Interface chemistry of a minibinder for a thermonuclease family protein

The target is a thermonuclease family protein from Hyphomicrobiales.

Target sequence: MPICNHGRRINCVVDGDTIWVDGEKIRLDSINAPEVQGRCDRERVLAARATERLSGLLSADAFEIARKGKDRYDRTLARVTISGRDVGTTLIGEGLAHAWHGQKRSWCSGP

Starting binder sequence: DNQFLQQFRRKFQQAYQQLKQQAQKQKQKAKQQGNEDGEERFRRQMRQQFQQLQRQFRQEFDRNNRYDDDDFKYVVDPFEDDFYEFL

Modelled complex:
Amino acid sequence: MPICNHGRRINCVVDGDTIWVDGEKIRLDSINAPEVQGRCDRERVLAARATERLSGLLSADAFEIARKGKDRYDRTLARVTISGRDVGTTLIGEGLAHAWHGQKRSWCSGP
Amino acid sequence: DNQFLQQFRRKFQQAYQQLKQQAQKQKQKAKQQGNEDGEERFRRQMRQQFQQLQRQFRQEFDRNNRYDDDDFKYVVDPFEDDFYEFL
Repeated sequence: MPICNHGRRINCVVDGDTIWVDGEKIRLDSINAPEVQGRCDRERVLAARATERLSGLLSADAFEIARKGKDRYDRTLARVTISGRDVGTTLIGEGLAHAWHGQKRSWCSGP
Repeated sequence: DNQFLQQFRRKFQQAYQQLKQQAQKQKQKAKQQGNEDGEERFRRQMRQQFQQLQRQFRQEFDRNNRYDDDDFKYVVDPFEDDFYEFL
């Protein structure tokens, strides 16, 4: 699945926790990726890496979507799996996302 | 009824409309040059300008500690989606 570039967003990766699948905007459940428009250079660099990694994961193998509902802004929350493995867990293990526990952790402190 | 988010969204919309009007002129120039490199350079430049607009508004938005990244995305997402379709 390519990174979103231009034109109508149908099947593309927006960032490390947001994708478009068949014209549906999906947020990966229970994770936070660094923001592309983050507050510091480190966050913005990590955001680019997370985006590229997610694009690569969803391009290499067939994936499944388990929709979990909608958030307060009507975005579809879903778990995305490849061979039963949650891609969100993969991103967390690689330091490209944080597990979400009701608050966001900073990307701008520490090495 | 969140008046801060609605007012902030209206301010972003006004700035976005100005950026889009300027981008229309640059889009026509890129098409008149008749090559893919000019159009891709146009898209890259406009993405950078839109990202800069988002960063400027993010700085003002973050001065209000009551709101998070999801609140900011609610403000900008419709204009980001429109912008990418325009490119």

Every structure and effect described here is a computed prediction, not a measurement.

Q: In the binder's third helix, Asp81 forms salt bridges with target Arg9 and Lys25. What happens with glutamate in place of Asp81?

A: The variant is predicted to bind far more tightly than the starting design. Glu81 keeps the bridge to target Lys25 and lies against Arg9 and Trp20, so its extra methylene probably adds packing while preserving the charge. This variant becomes the reference, the best design so far, on which the next is built and against which it is judged.

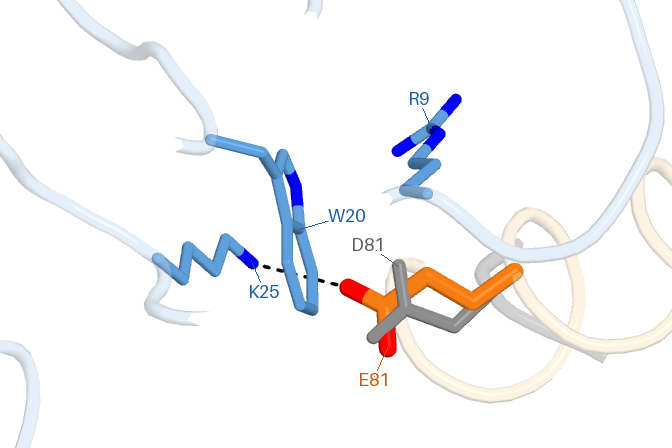
Glutamate in place of Asp81, with the old side chain gray, the new one orange, and target Arg9, Trp20 and Lys25 blue. Dashes in these pictures mark polar contacts in a single prediction; the description keeps to bonds found in a majority of the models.

Q: Near Glu81, binder Glu85 rests on target Arg8. What about alanine in place of Glu81 and leucine in place of Glu85?

A: The predicted effect is strongly negative, and no reliable bound arrangement emerges. Alanine cannot bridge to target Lys25, a plausible cause, though the leucine may contribute.

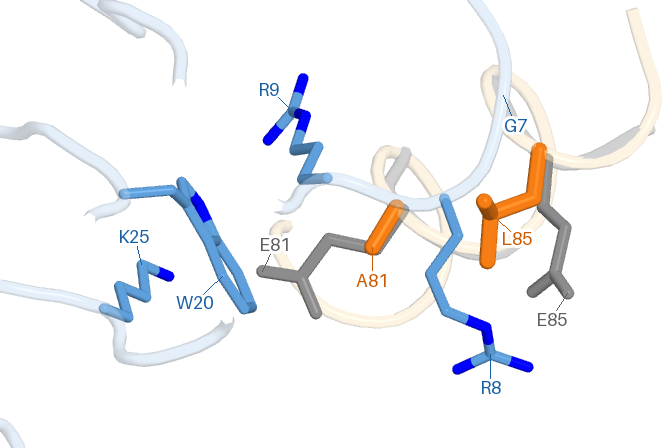
Alanine in place of Glu81 and leucine in place of Glu85, overlaid on the reference pose, with target Gly7, Arg8, Arg9, Trp20 and Lys25.

Q: Arg55, in the binder's second helix, lies against target Gln37 and hydrogen-bonds to it, while binder loop residue Asp68 pairs with target Arg72. What follows from phenylalanine in place of Arg55 and glutamate in place of Asp68?

A: The pair is predicted to be neutral, and the reference stays. Phe55 only grazes target Gln37, Gly38 and Arg44, and Glu68 keeps the salt bridge. The hydrogen bond from Arg55 therefore appears dispensable.

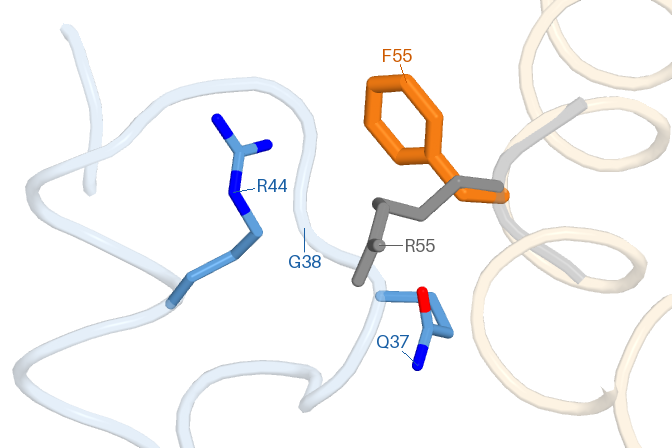
Phenylalanine in place of Arg55, with target Gln37, Gly38 and Arg44.

Q: Binder Asp70 and Tyr74, in the third helix, both touch target Tyr73, and the aspartate also bridges to target Arg75 and Lys104. How does a variant fare with glutamate in place of Asp70 and arginine in place of Tyr74?

A: It is predicted to bind far more weakly and cannot be placed with confidence. A new positive charge near the target's basic residues may be unfavorable, or the longer acid may fit poorly.

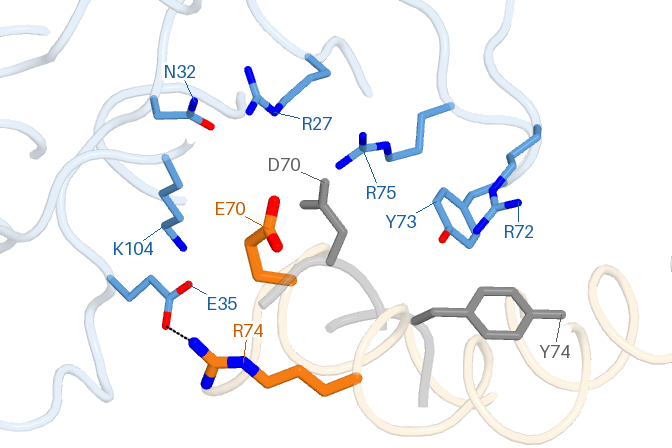
Glutamate in place of Asp70 and arginine in place of Tyr74, with target Arg27, Asn32, Glu35, Arg72, Tyr73, Arg75 and Lys104.

Q: Binder Glu80, in the third helix, pairs with target Arg9, and the binder's terminal Leu87 brushes target His6. What comes of arginine in place of Glu80 and phenylalanine in place of Leu87?

A: These replacements are predicted to destabilize the complex greatly. Arg80 pairs with target Glu35 instead, while Phe87 remains peripheral. Binder Arg43 and Arg47 lose their contacts with target His6 and Asn5, suggesting that the charge reversal shifts the binder away from that loop.

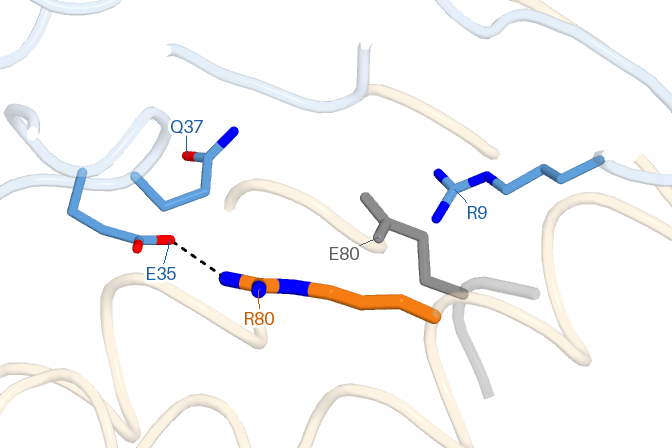
Arginine in place of Glu80, with target Arg9, Glu35 and Gln37.

Q: Phe50, in the binder's second helix, has no persistent target contact, whereas binder Tyr74 leans on target Tyr73. What about leucine in place of Phe50 and asparagine in place of Tyr74?

A: The predicted effect is positive, and both replacements enter the reference. Asn74 still touches target Tyr73, so that contact needs no aromatic ring on the binder. Binder Arg55 now meets target Arg44, and binder Glu85 leaves target Arg8. These shifts do not clearly explain the gain or assign it to either replacement.

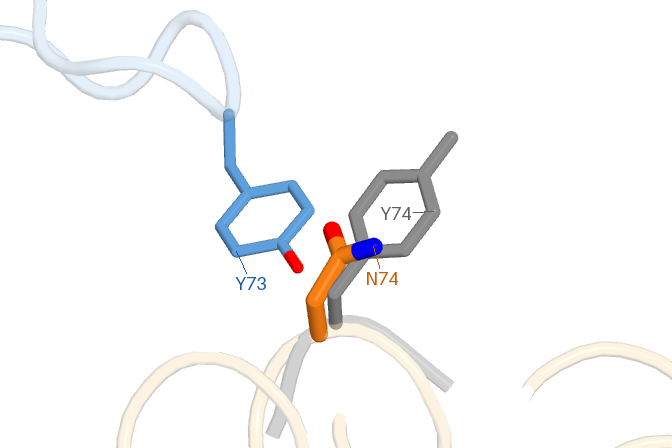
Asparagine in place of Tyr74, with target Tyr73.

Q: In the binder's second helix, Arg43 touches target His6, and Arg55 touches target Gln37 and Arg44. In its third, Asp77 pairs with target Lys25. What happens with threonine in place of Arg43, lysine in place of Arg55 and tryptophan in place of Asp77?

A: The combination is predicted to be highly deleterious, leaving the binder's position uncertain. Trading a salt bridge for a bulky ring is a likely cause, although the other replacements cannot be excluded.

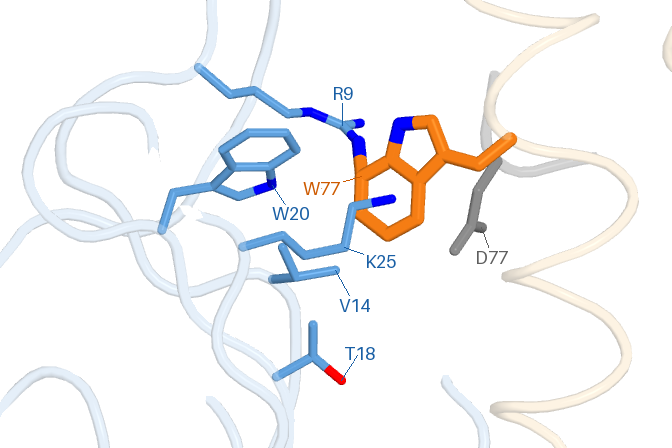
Tryptophan in place of Asp77, with target Arg9, Val14, Thr18, Trp20 and Lys25.

Q: Gln54, in the binder's second helix, sits against target Gln37. What does methionine in place of Gln54 do?

A: Predicted binding is essentially unchanged, so the reference stands. Met54 covers the same target residue, suggesting that either side chain can supply this packing. Binder Gln51 and Arg55 lose their respective packing and hydrogen bond with target Gln37, and binder Asp69 loses a bridge to target Arg39, at no evident net cost.

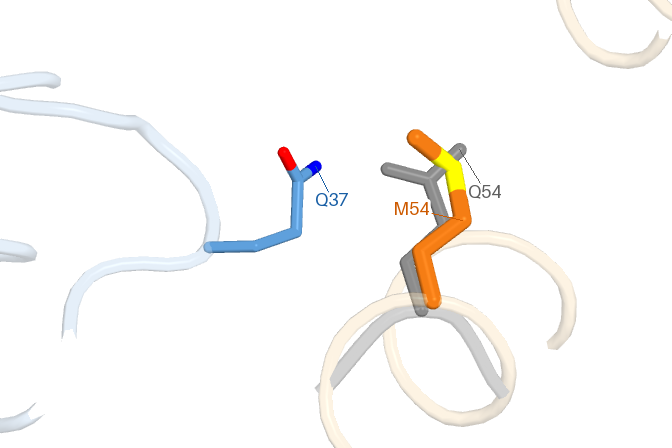
Methionine in place of Gln54, with target Gln37.

Q: Along the binder's third helix, Lys73 bridges to target Asp15, Asp17 and Glu35, and Glu80 to target Arg9. Binder Tyr84 lies on target Cys4, Asn5 and His6, with a backbone hydrogen bond to Gly7. What about serine in place of Lys73, aspartate in place of Glu80 and leucine in place of Tyr84?

A: The variant is predicted to bind much more weakly, with no dependable model of the complex. All three side chains become smaller, and serine cannot balance the target's acidic cluster. Any of these losses could be responsible.

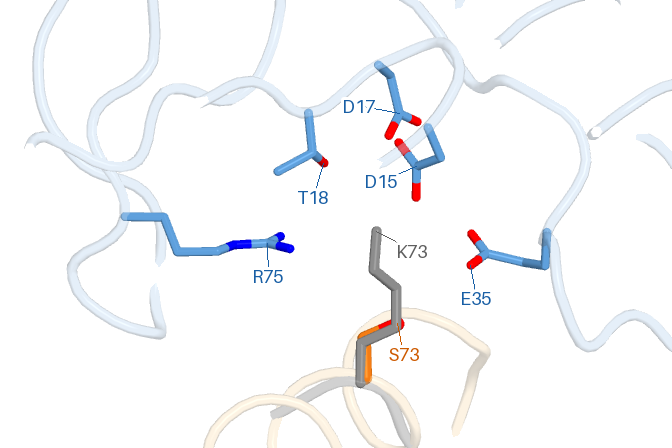
Serine in place of Lys73, overlaid on the reference pose, with target Asp15, Asp17, Thr18, Glu35 and Arg75.

Q: Lys31, in the binder's first helix, makes no lasting target contact. Arg47, in its second, lies against target Asn5 and hydrogen-bonds to that residue's backbone. What follows from glutamine in place of Lys31 and glutamine in place of Arg47?

A: The predicted effect is negative. Gln47 hydrogen-bonds to target Asn5, but the backbone bond and packing are gone, and binder Tyr84 loses target Cys4. This points to arginine's reach as useful, though the replacement is not tested alone.

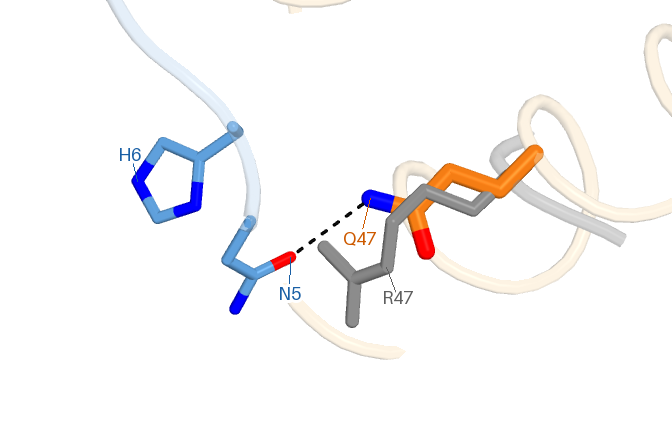
Glutamine in place of Arg47, with target Asn5 and His6.

Q: Binder Gln54 touches target Gln37, binder Arg58 in the same helix sits near the like-charged target Arg39, and binder Asp68 pairs with target Arg72. What comes of methionine in place of Gln54, lysine in place of Arg58 and glutamine in place of Asp68?

A: Together they are predicted to stabilize the complex, and all three join the reference. Met54 and Lys58 both lie against target Gln37, and binder Arg55 now reaches it through a backbone hydrogen bond. Lys58 remains near target Arg39, while Gln68 gives up the salt bridge. Because methionine alone is neutral, the gain seems to need at least one of the other replacements, perhaps through a better fit around target Gln37.

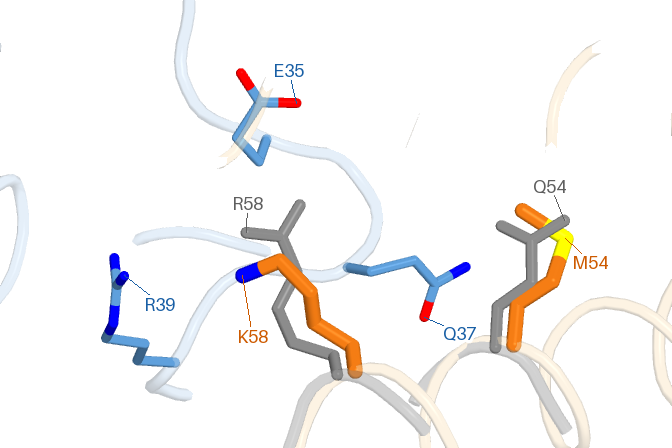
Lysine in place of Arg58 and methionine in place of Gln54, with target Glu35, Gln37 and Arg39.

Q: Binder Arg47 holds target Asn5. In the binder's third helix, Asp69 bridges to target Arg39 and Lys104 near the acidic Glu35 and Glu43, while binder Phe72 skims target Gln37. What about glutamine in place of Arg47, glutamine in place of Asp69 and serine in place of Phe72?

A: The set is predicted to be strongly deleterious, and no convincing binding mode is found. Lost salt bridges may compound a poorer hold on target Asn5, and removing the phenylalanine could also loosen the binder's own fold.

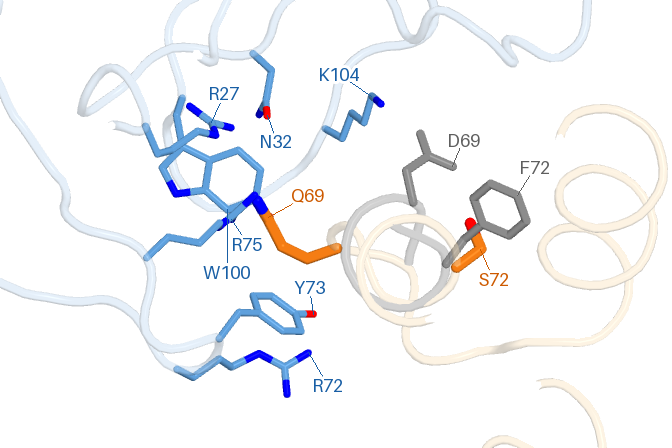
Glutamine in place of Asp69 and serine in place of Phe72, overlaid on the reference pose, with target Arg27, Asn32, Arg72, Tyr73, Arg75, Trp100 and Lys104.

Q: Binder Glu81 rests on target Arg9 and Trp20 and pairs with target Lys25. What does arginine in place of Glu81 do?

A: This replacement alone is predicted to destabilize the complex severely, leaving no trustworthy placement. A positive side chain is probably repelled by target Arg9 and Lys25.

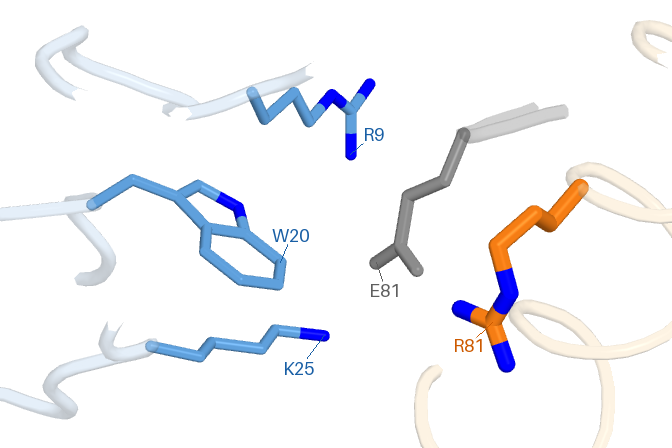
Arginine in place of Glu81, with target Arg9, Trp20 and Lys25.

Q: Binder Tyr84 follows the target loop from Cys4 to Gly7. What happens with tryptophan in place of Tyr84?

A: The variant is predicted to bind far more weakly. Trp84 keeps the contacts with target Asn5, His6 and Gly7 but not Cys4, and binder Arg47 loses its bond to the backbone of target Asn5. The larger ring seems to disturb a close fit.

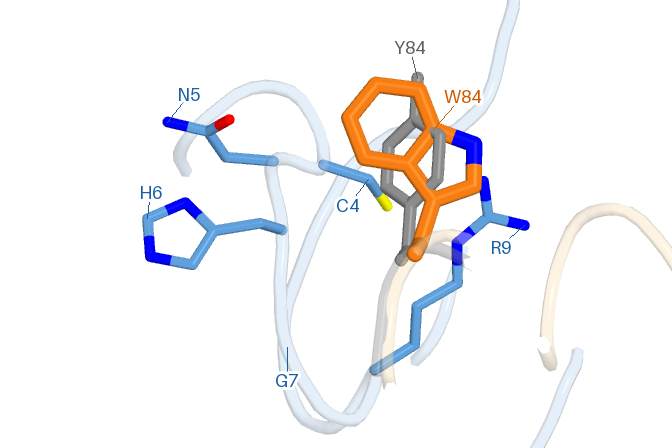
Tryptophan in place of Tyr84, with target Cys4, Asn5, His6, Gly7 and Arg9.

Q: Among the binder's third-helix acids, Asp70 engages target Tyr73 and Arg75, Glu80 pairs with target Arg9, and Glu85 again touches target Arg8. What about serine in place of Asp70, glycine in place of Glu80 and isoleucine in place of Glu85?

A: The predicted effect is large and negative, and the bound geometry is unresolved. Removing acids that face arginines probably costs attraction, and glycine may also weaken the helix.

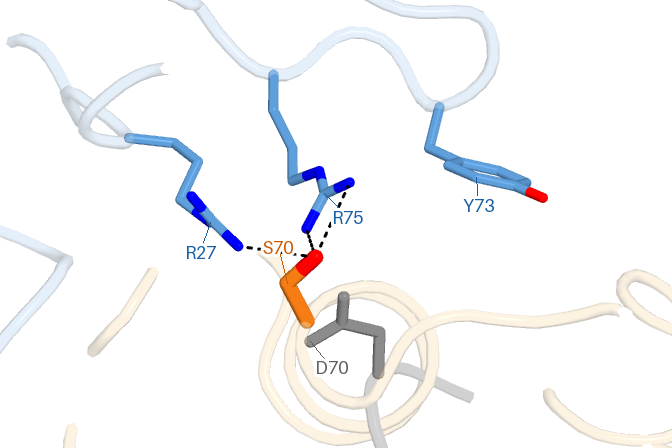
Serine in place of Asp70, with target Arg27, Tyr73 and Arg75.

Q: Binder Arg43 and Arg47 contact target His6 and Asn5, respectively. Asp71, in the binder's third helix, bridges to target Arg72 and hydrogen-bonds to target Tyr73. What follows from lysine in place of Arg43, alanine in place of Arg47 and valine in place of Asp71?

A: Much weaker binding is predicted. Lys43 still touches target His6, but Ala47 loses steady contact, Val71 only grazes target Tyr73, and binder Tyr84 slips off target Cys4. The lost polar contacts at binder positions 47 and 71 are the likeliest explanation.

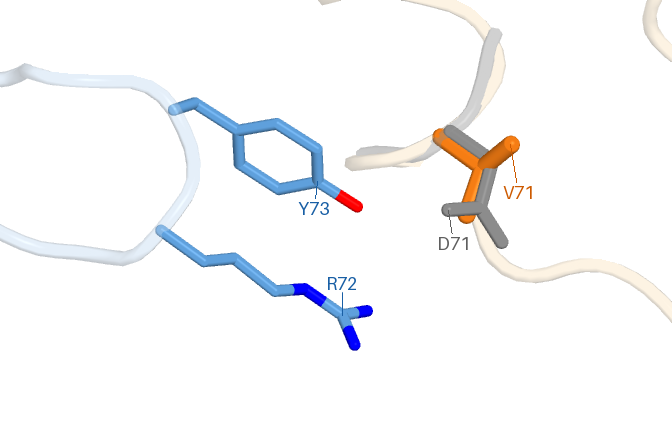
Valine in place of Asp71, with target Arg72 and Tyr73.

The best design carries Leu50, Met54, Lys58, Gln68, Asn74 and Glu81. It is predicted to bind far more tightly than the starting design, with a confidently modelled interface.

Final binder sequence: DNQFLQQFRRKFQQAYQQLKQQAQKQKQKAKQQGNEDGEERFRRQMRQQLQQLMRQFKQEFDRNNRYQDDDFKNVVDPFEEDFYEFL

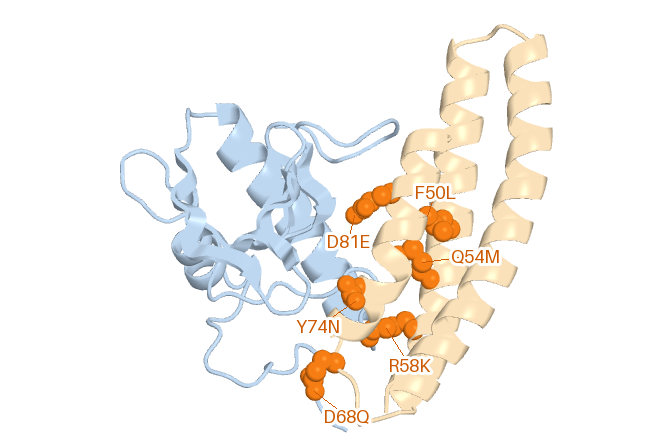
The whole final complex, with the target pale blue, the binder pale orange, and side chains that differ from the start as orange spheres.

The predictions favor a binder whose largely acidic third helix matches the target's basic residues. The clearest preference is glutamate at binder position 81, which reaches target Arg9, Trp20 and Lys25. Tyrosine at binder position 84 fits the target's Cys4 to Gly7 loop, apparently helped by the long side chain of binder Arg47.

Combined replacements give less direct support for keeping binder Asp69, Asp70, Asp71, Asp77 and Glu80 opposite the target's arginines and lysines, and binder Lys73 opposite its acidic cluster. There is more latitude at binder positions 54, 55 and 58 around target Gln37, and neutral amides serve at binder positions 68 and 74. The predictions disfavor arginine at binder position 81 and probably 80, tryptophan at 84, shorter side chains at 47, and combinations that strip the third helix of its salt bridges.